Substitutions in a minibinder for an MmcQ/YjbR family protein

The starting design was a 67-residue minibinder that sat with two helices against its target, an MmcQ/YjbR family DNA-binding protein from Xanthomonadales (possibly a single domain of it). All structures and outcomes here were computed, and no affinity was measured.

Target sequence: MIRTHALSLDAVTEEPHHTYSSFRVRGKIFVTIPPEETHLHVFVGEEDREQALALYAAFVEKLFWGSKVLGLRVDLAKATPAVIKALVDKAYDTRVRKDAGPKRMRTPR

Starting design: SIAELERIIRILERIMRDLHFRIIYLQQNVDDEEGDRLIAELERMLDRVFREYQRERRLYERERRRQ

Helix 1 lay across the target's strands, with Phe21, Ile24 and Tyr25 on a largely hydrophobic surface, His20 beside target His17, and Gln27 and Gln28 reaching target Arg95 and Lys98 on a helix. Helix 2 met the target loop bearing His18 and Thr19. Each variant was made from the running best, initially this design, and compared with it. Residues belong to the binder unless assigned to the target.

Variant 1. I24N and Q28I altered helix 1, and L46F helix 2. Ile24 had packed on target Ile29 and Phe43, Gln28 had hydrogen-bonded to the backbone of target Leu70, and Leu46 had rested on target His18. The predicted interaction lost strength against the running best. Ile28 reached target Phe43 and Phe46 stayed on target His18, but Asn24 left its hydrophobic partners to bond with target His17, which lost its bonds to His20 and Glu43. A polar group at position 24 may have both removed packing and disturbed its neighbours.

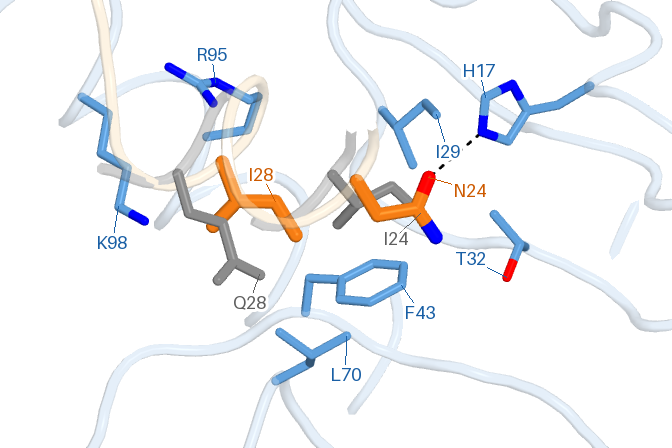
Q28I and I24N near target His17, Ile29, Phe43 and Leu70, with old side chains in gray, new ones in orange and target residues in blue. Here and below, any dashes link polar atoms that lie close in one sampled model; the text counts only contacts that most of the models share.

Variant 2. F21L, Q27R and E43P were combined. Phe21 had packed among target His41, Leu63, Trp65 and Leu70, Gln27 had bonded to the backbone of target Ile29, and Glu43 to target His17. In predicted binding, the running best held a large advantage. The variant could not be placed reliably. Leucine may have underfilled the aromatic site, arginine may have been repelled by target Lys28 and Arg95, and proline may have distorted helix 2.

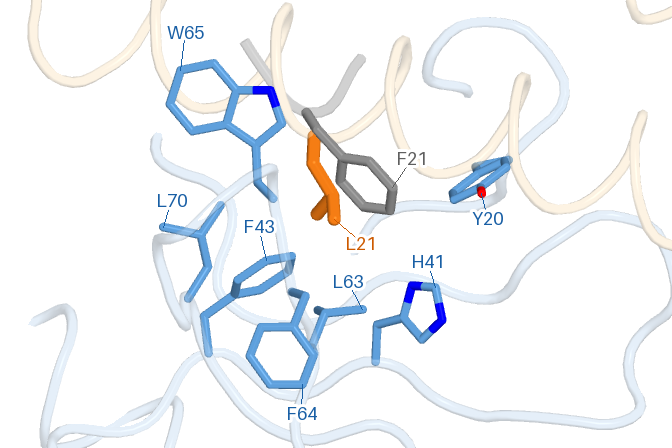
F21L beside target His41, Leu63, Trp65 and Leu70.

Variant 3. R22H, Q28H and L46N replaced an arginine lying on target Trp65, the glutamine bonded to target Leu70 and the leucine on target His18. Modelled binding was enhanced, and this became the running best. His22 remained on target Trp65. His28 gave up the bond to target Leu70 but packed on target Phe43 and Lys98, while Asn46 added a hydrogen bond to its packing on target His18. Either new interaction could have helped, since both residues offered polarity along with close contact.

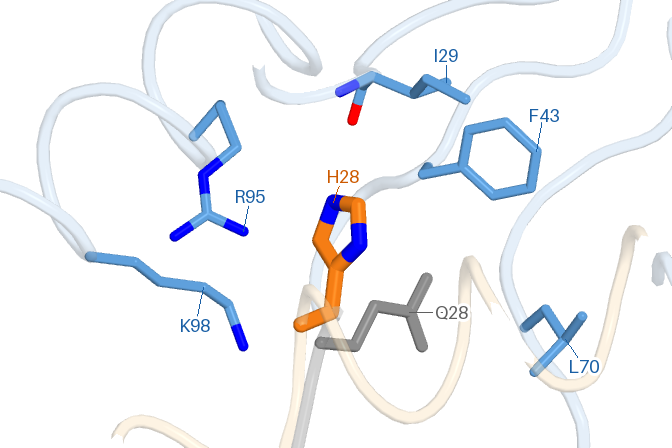
Q28H with target Ile29, Phe43, Leu70, Arg95 and Lys98.

Variant 4. D18G, H20I, Q27W and H28W all fell in helix 1. Asp18 had bonded to target Trp65, and His20 to target His17 while packing on target Tyr20 and Thr32. Gln27 and His28 had lain against target Ile29 and Phe43, respectively. Predicted affinity fell sharply. No dependable binding mode emerged, perhaps because hydrogen-bonding groups were removed while adjacent tryptophans crowded the end of the helix.

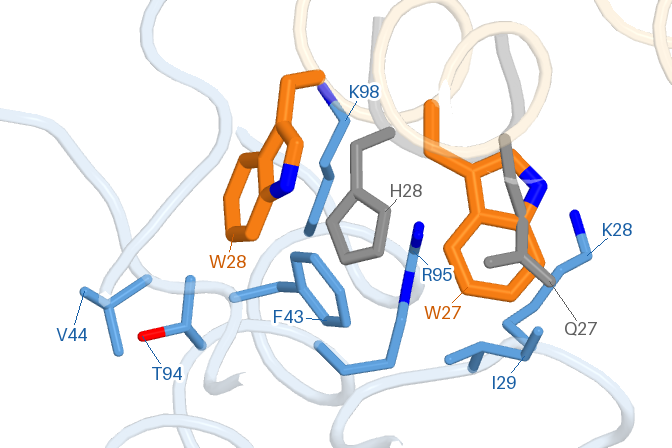
Q27W and H28W near target Lys28, Ile29, Phe43, Arg95 and Lys98.

Variant 5. D31N changed a loop residue that had formed a salt bridge with target Arg106. In helix 2, D47E replaced a hydrogen-bond partner of target His18, and F50L a ring covering target His18 and Thr19. The variant was expected to bind much more weakly. Asn31 traded the salt bridge for bonds to the backbone of target Pro102 and Arg104. Glu47 made no lasting contact, and Leu50 reached only target His18. The looser hold on that target loop was a plausible cause, suggesting that length mattered at position 47 even with charge conserved.

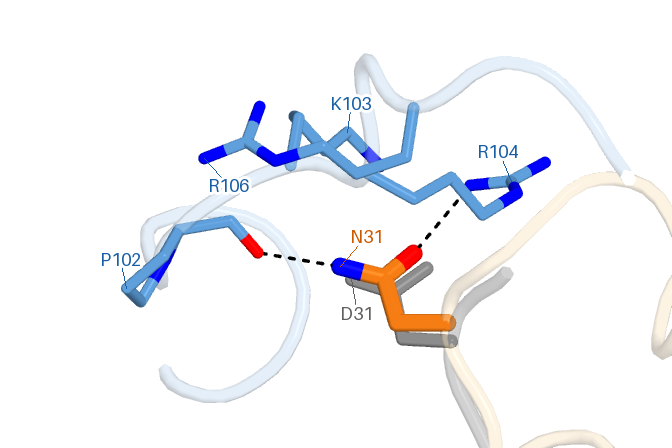
D31N alongside target Pro102, Lys103, Arg104 and Arg106.

Variant 6. H20I and Q27D replaced the residues bonded to target His17 and Ile29. D31Y and D32R replaced the loop aspartates, one paired with target Arg106 and the other grazing it. Overall, the variant was computed to bind far more weakly. Its position on the target was uncertain. Isoleucine could not have reproduced the His20 side-chain bond, nor aspartate the reach of Gln27, but the individual costs were unresolved.

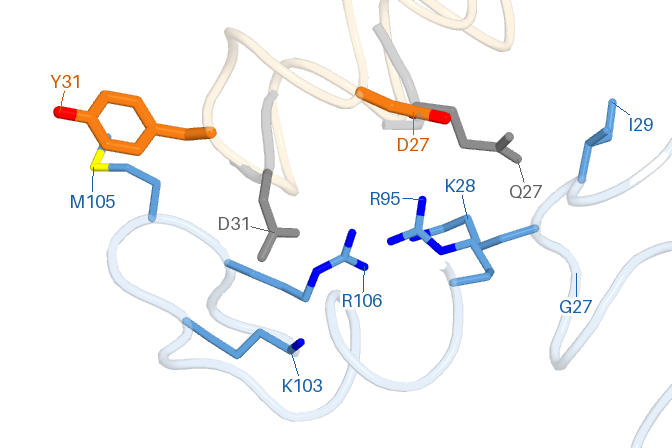
Q27D and D31Y, with the variant overlaid on the earlier design's pose, near target Lys28, Ile29, Arg95, Lys103 and Arg106.

Variant 7. I11T changed a helix 1 residue with no regular target contact. D31S and D32T removed the same loop aspartates, which had lain near target Lys103 and Arg106. The modelled interaction gained strength, and this variant became the running best. Ser31 only brushed target Lys103, and neither threonine engaged the target. The contacts did not explain the gain. The salt bridge was evidently dispensable here, which pointed further toward helix 2 as the source of the loss in variant 5.

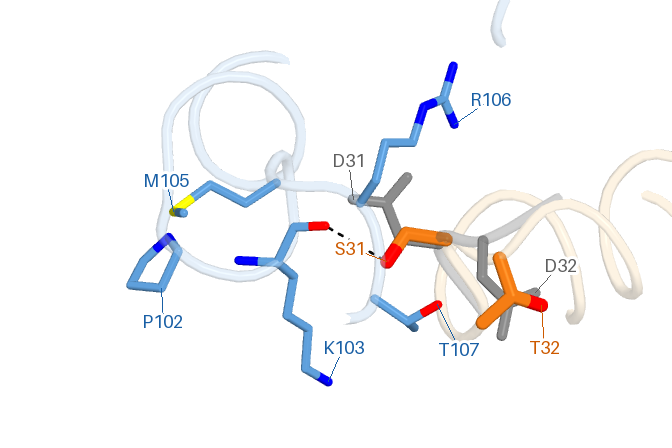
D31S and D32T near target Lys103, Met105 and Arg106.

Variant 8. H20N replaced the ring set among target His17, Tyr20 and Thr32, while D47L and F50W changed residues holding the target's His18 loop. The predicted advantage lay heavily with the running best. Asn20 kept the bond to target His17 but lost target Tyr20 and Thr32. Leu47 scarcely reached target His18, and Trp50 missed target Thr19. A new salt bridge from Glu43 to target Arg24 apparently could not offset the lost packing and the missing Asp47 bond.

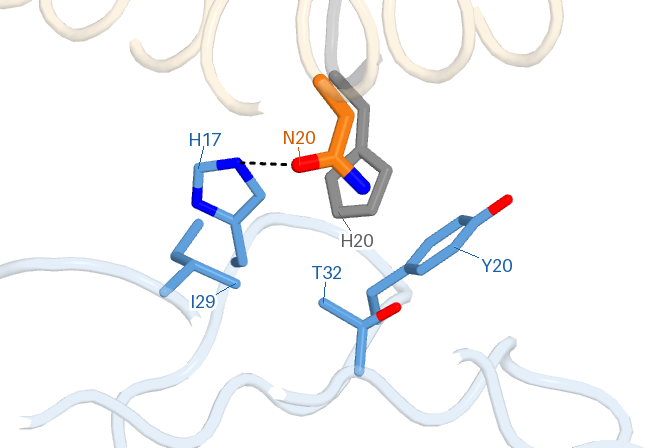
H20N with target His17, Tyr20, Ile29 and Thr32.

Variant 9. R14L and L19Y changed helix 1 positions without steady contacts. D18P and N46L replaced residues hydrogen-bonded to target Trp65 and His18, respectively. Computed binding was diminished. Leu14 and Tyr19 stayed out of contact, Pro18 only skimmed target Trp65, Leu46 packed without a hydrogen bond, and His20 lost touch with target Thr32. The missing bonds, or proline strain in the helix, could have accounted for the decline.

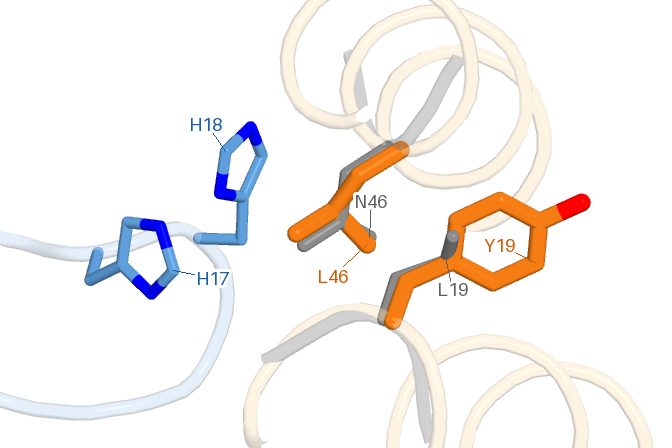
N46L and L19Y, shown with target His17 and His18.

Variant 10. D18L and N46Y replaced the same hydrogen-bonding residues, and H28D the ring lying on target Phe43 and Lys98. Predicted affinity was greatly weakened. Leu18 and Tyr46 packed on their original partners without bonding to them. Asp28 left target Phe43 and formed salt bridges with target Arg95 and Lys98, and Glu43 paired with target Arg24. Such charge pairs, which compete with water, seemed a poor exchange for the lost ring packing and hydrogen bonds.

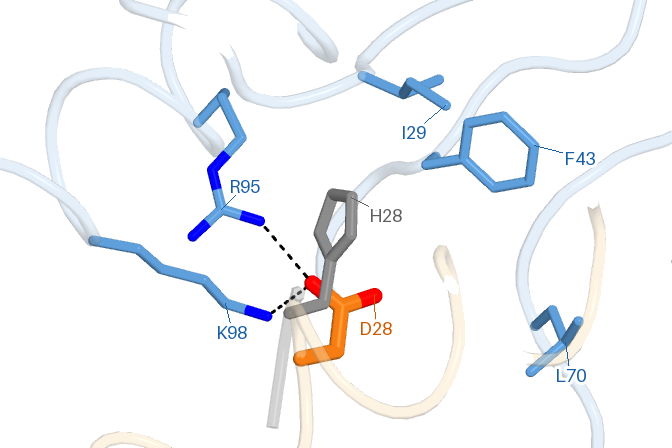
H28D among target Ile29, Phe43, Leu70, Arg95 and Lys98.

Variant 11. F21W, Y25F and H28F exchanged one aromatic residue for another along helix 1. Phe21 and Tyr25 had both packed on target Trp65 and Leu70, Tyr25 also on target Lys68, and His28 on target Phe43 and Lys98. Binding was expected to be far weaker. No trustworthy complex was obtained. Tryptophan may have been too large for position 21, although the other substitutions also removed polar atoms near target lysines.

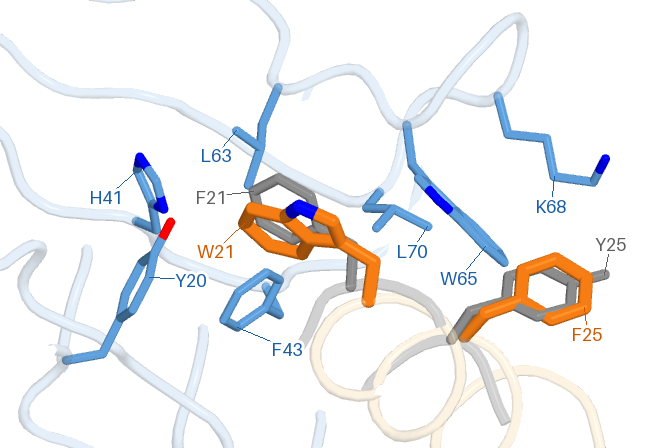
F21W and Y25F against target His41, Leu63, Trp65, Lys68 and Leu70.

Variant 12. L19K, M45E and R57K changed helical positions with no persistent target contact, and S31P a loop residue that had grazed target Lys103. Taken together, they gave stronger predicted binding and a new running best. None of the new residues held the target, and the only gain was in the packing of Gln27 on target Ile29, a contact already seen at the start. The benefit may have been indirect, from a stiffer loop or a more polar surface, but the contacts could not establish this.

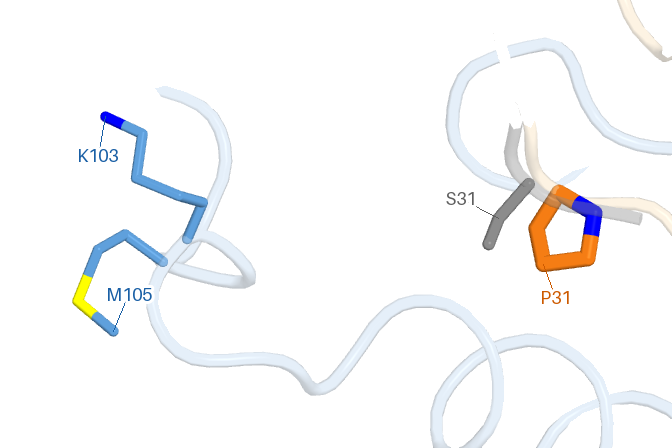
S31P near target Lys103 and Met105.

Variant 13. R17V changed a residue at the edge of target Tyr20. H20S and N46P replaced the partners of target His17 and His18. The computed interaction lost a great deal of strength. Val17 packed on target Tyr20, and Ser20 still bonded to target His17 but no longer reached target Tyr20 or Thr32. Pro46 lost contact, as did the Glu43 bond to target His17, while Asp36 gained a salt bridge to target Lys28. As with Asn20, hydrogen bonding alone seemed not to replace the ring, though proline may also have disrupted helix 2.

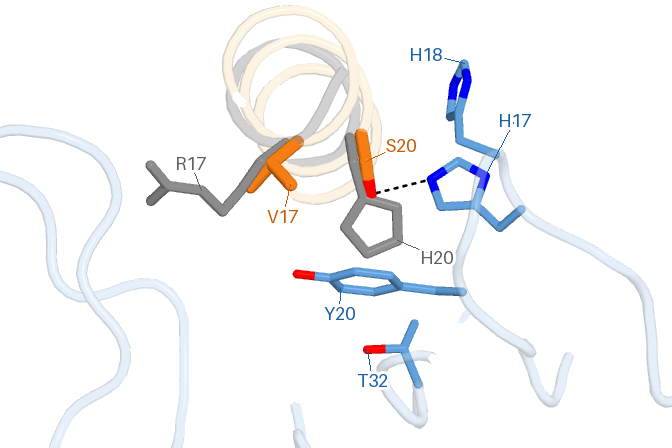
H20S and R17V with target His17, His18, Tyr20 and Thr32.

Variant 14. F21P, Q27W and E43T replaced the ring beside target Leu63 and Trp65, the amide bonded to target Ile29 and the carboxylate bonded to target His17. The modelled comparison strongly favored the running best. The variant had no well-defined placement. Proline probably both emptied the aromatic site and bent helix 1, although the other substitutions could have contributed.

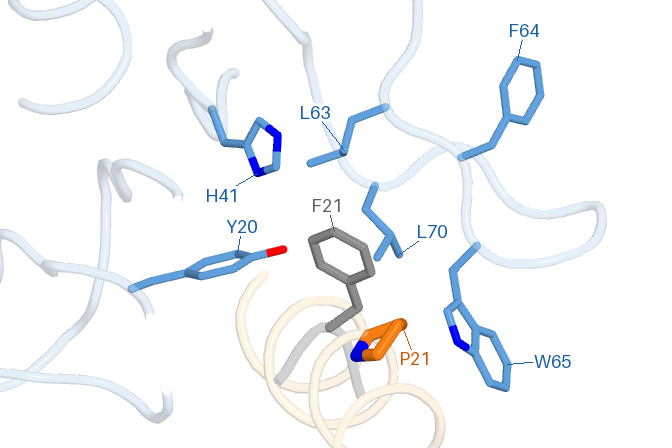
F21P facing target His41, Leu63, Trp65 and Leu70.

Variant 15. H20W, F21Y and H22V altered consecutive residues, the first previously against target His17, Tyr20 and Thr32 and the others against target Trp65. Predicted binding was severely diminished. The complex could not be modelled with confidence. Added bulk at position 20, or a hydroxyl among the hydrophobic neighbours of position 21, may have kept the helix from seating.

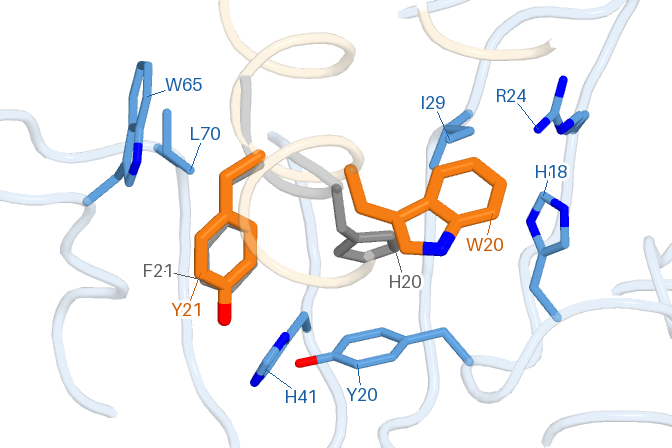
F21Y and H20W near target His18, Tyr20, His41, Trp65 and Leu70.

Variant 16. R17K, I23L, I24T and N29H fell in helix 1. Arg17 and Asn29 had lightly touched target Tyr20 and Lys98, respectively. Ile23 had packed on target His17, and Ile24 on target Ile29 and Phe43. Expected affinity dropped substantially. Lys17 and Leu23 kept the same partners, and His29 brushed target Val69 and Leu70, but Thr24 lost target Ile29. Despite some new polar contacts, Met16 left target Thr19, His20 left target Thr32, and the His28 backbone released target Lys98. As in variant 1, a more polar residue at position 24 may have unsettled the interface around it.

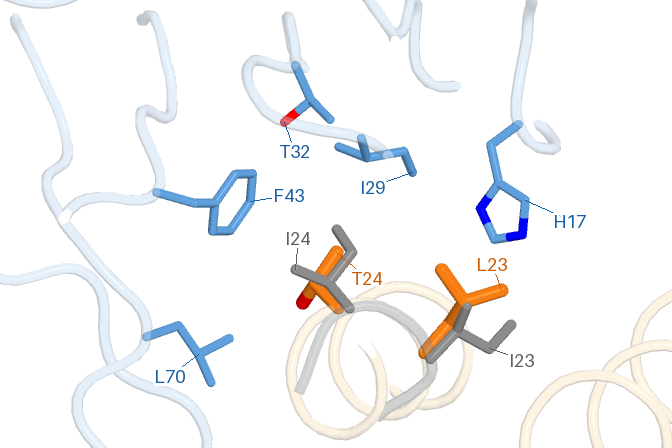
I24T and I23L with target His17, Ile29, Thr32, Phe43 and Leu70.

The best design overall was variant 12, which also carried the substitutions of variants 3 and 7, with proline superseding serine at position 31. Its interface was modelled with confidence, and its predicted binding was far stronger than that of the starting design.

Final design: SIAELERIIRTLERIMRDKHFHIIYLQHNVPTEEGDRLIAELERENDRVFREYQREKRLYERERRRQ

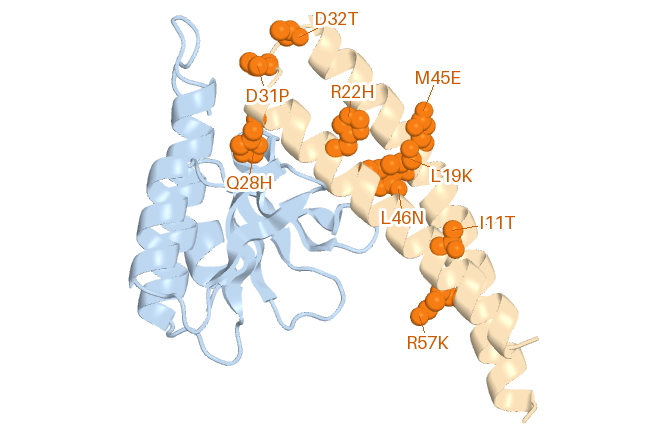
The final complex, with the target in pale blue, the binder in pale orange and side chains that differ from the start as orange spheres.

Because substitutions always came in groups, preferences at single positions remain inferences. On helix 1, the predictions favored phenylalanine at 21 with Tyr25 beside it over target Trp65 and Leu70, and a hydrophobic isoleucine at 24 spanning target Ile29 and Phe43. They favored histidine at 20, where it both bonded to target His17 and packed on target Tyr20 and Thr32, and at 28, against target Phe43 and Lys98. Asp18 and Gln27 supplied hydrogen bonds to target Trp65 and the backbone of target Ile29. On helix 2, the favored arrangement was polar side chains of suitable length, Glu43, Asn46 and Asp47, on target His17 and His18, with Phe50 reaching target Thr19.

The predictions argued against prolines within the helices, tryptophans at the interface, resizing His20 or Phe21, polar residues at 24, and trading established packing or hydrogen bonds for salt bridges. The binder's loop and its non-contacting positions offered the most room for change.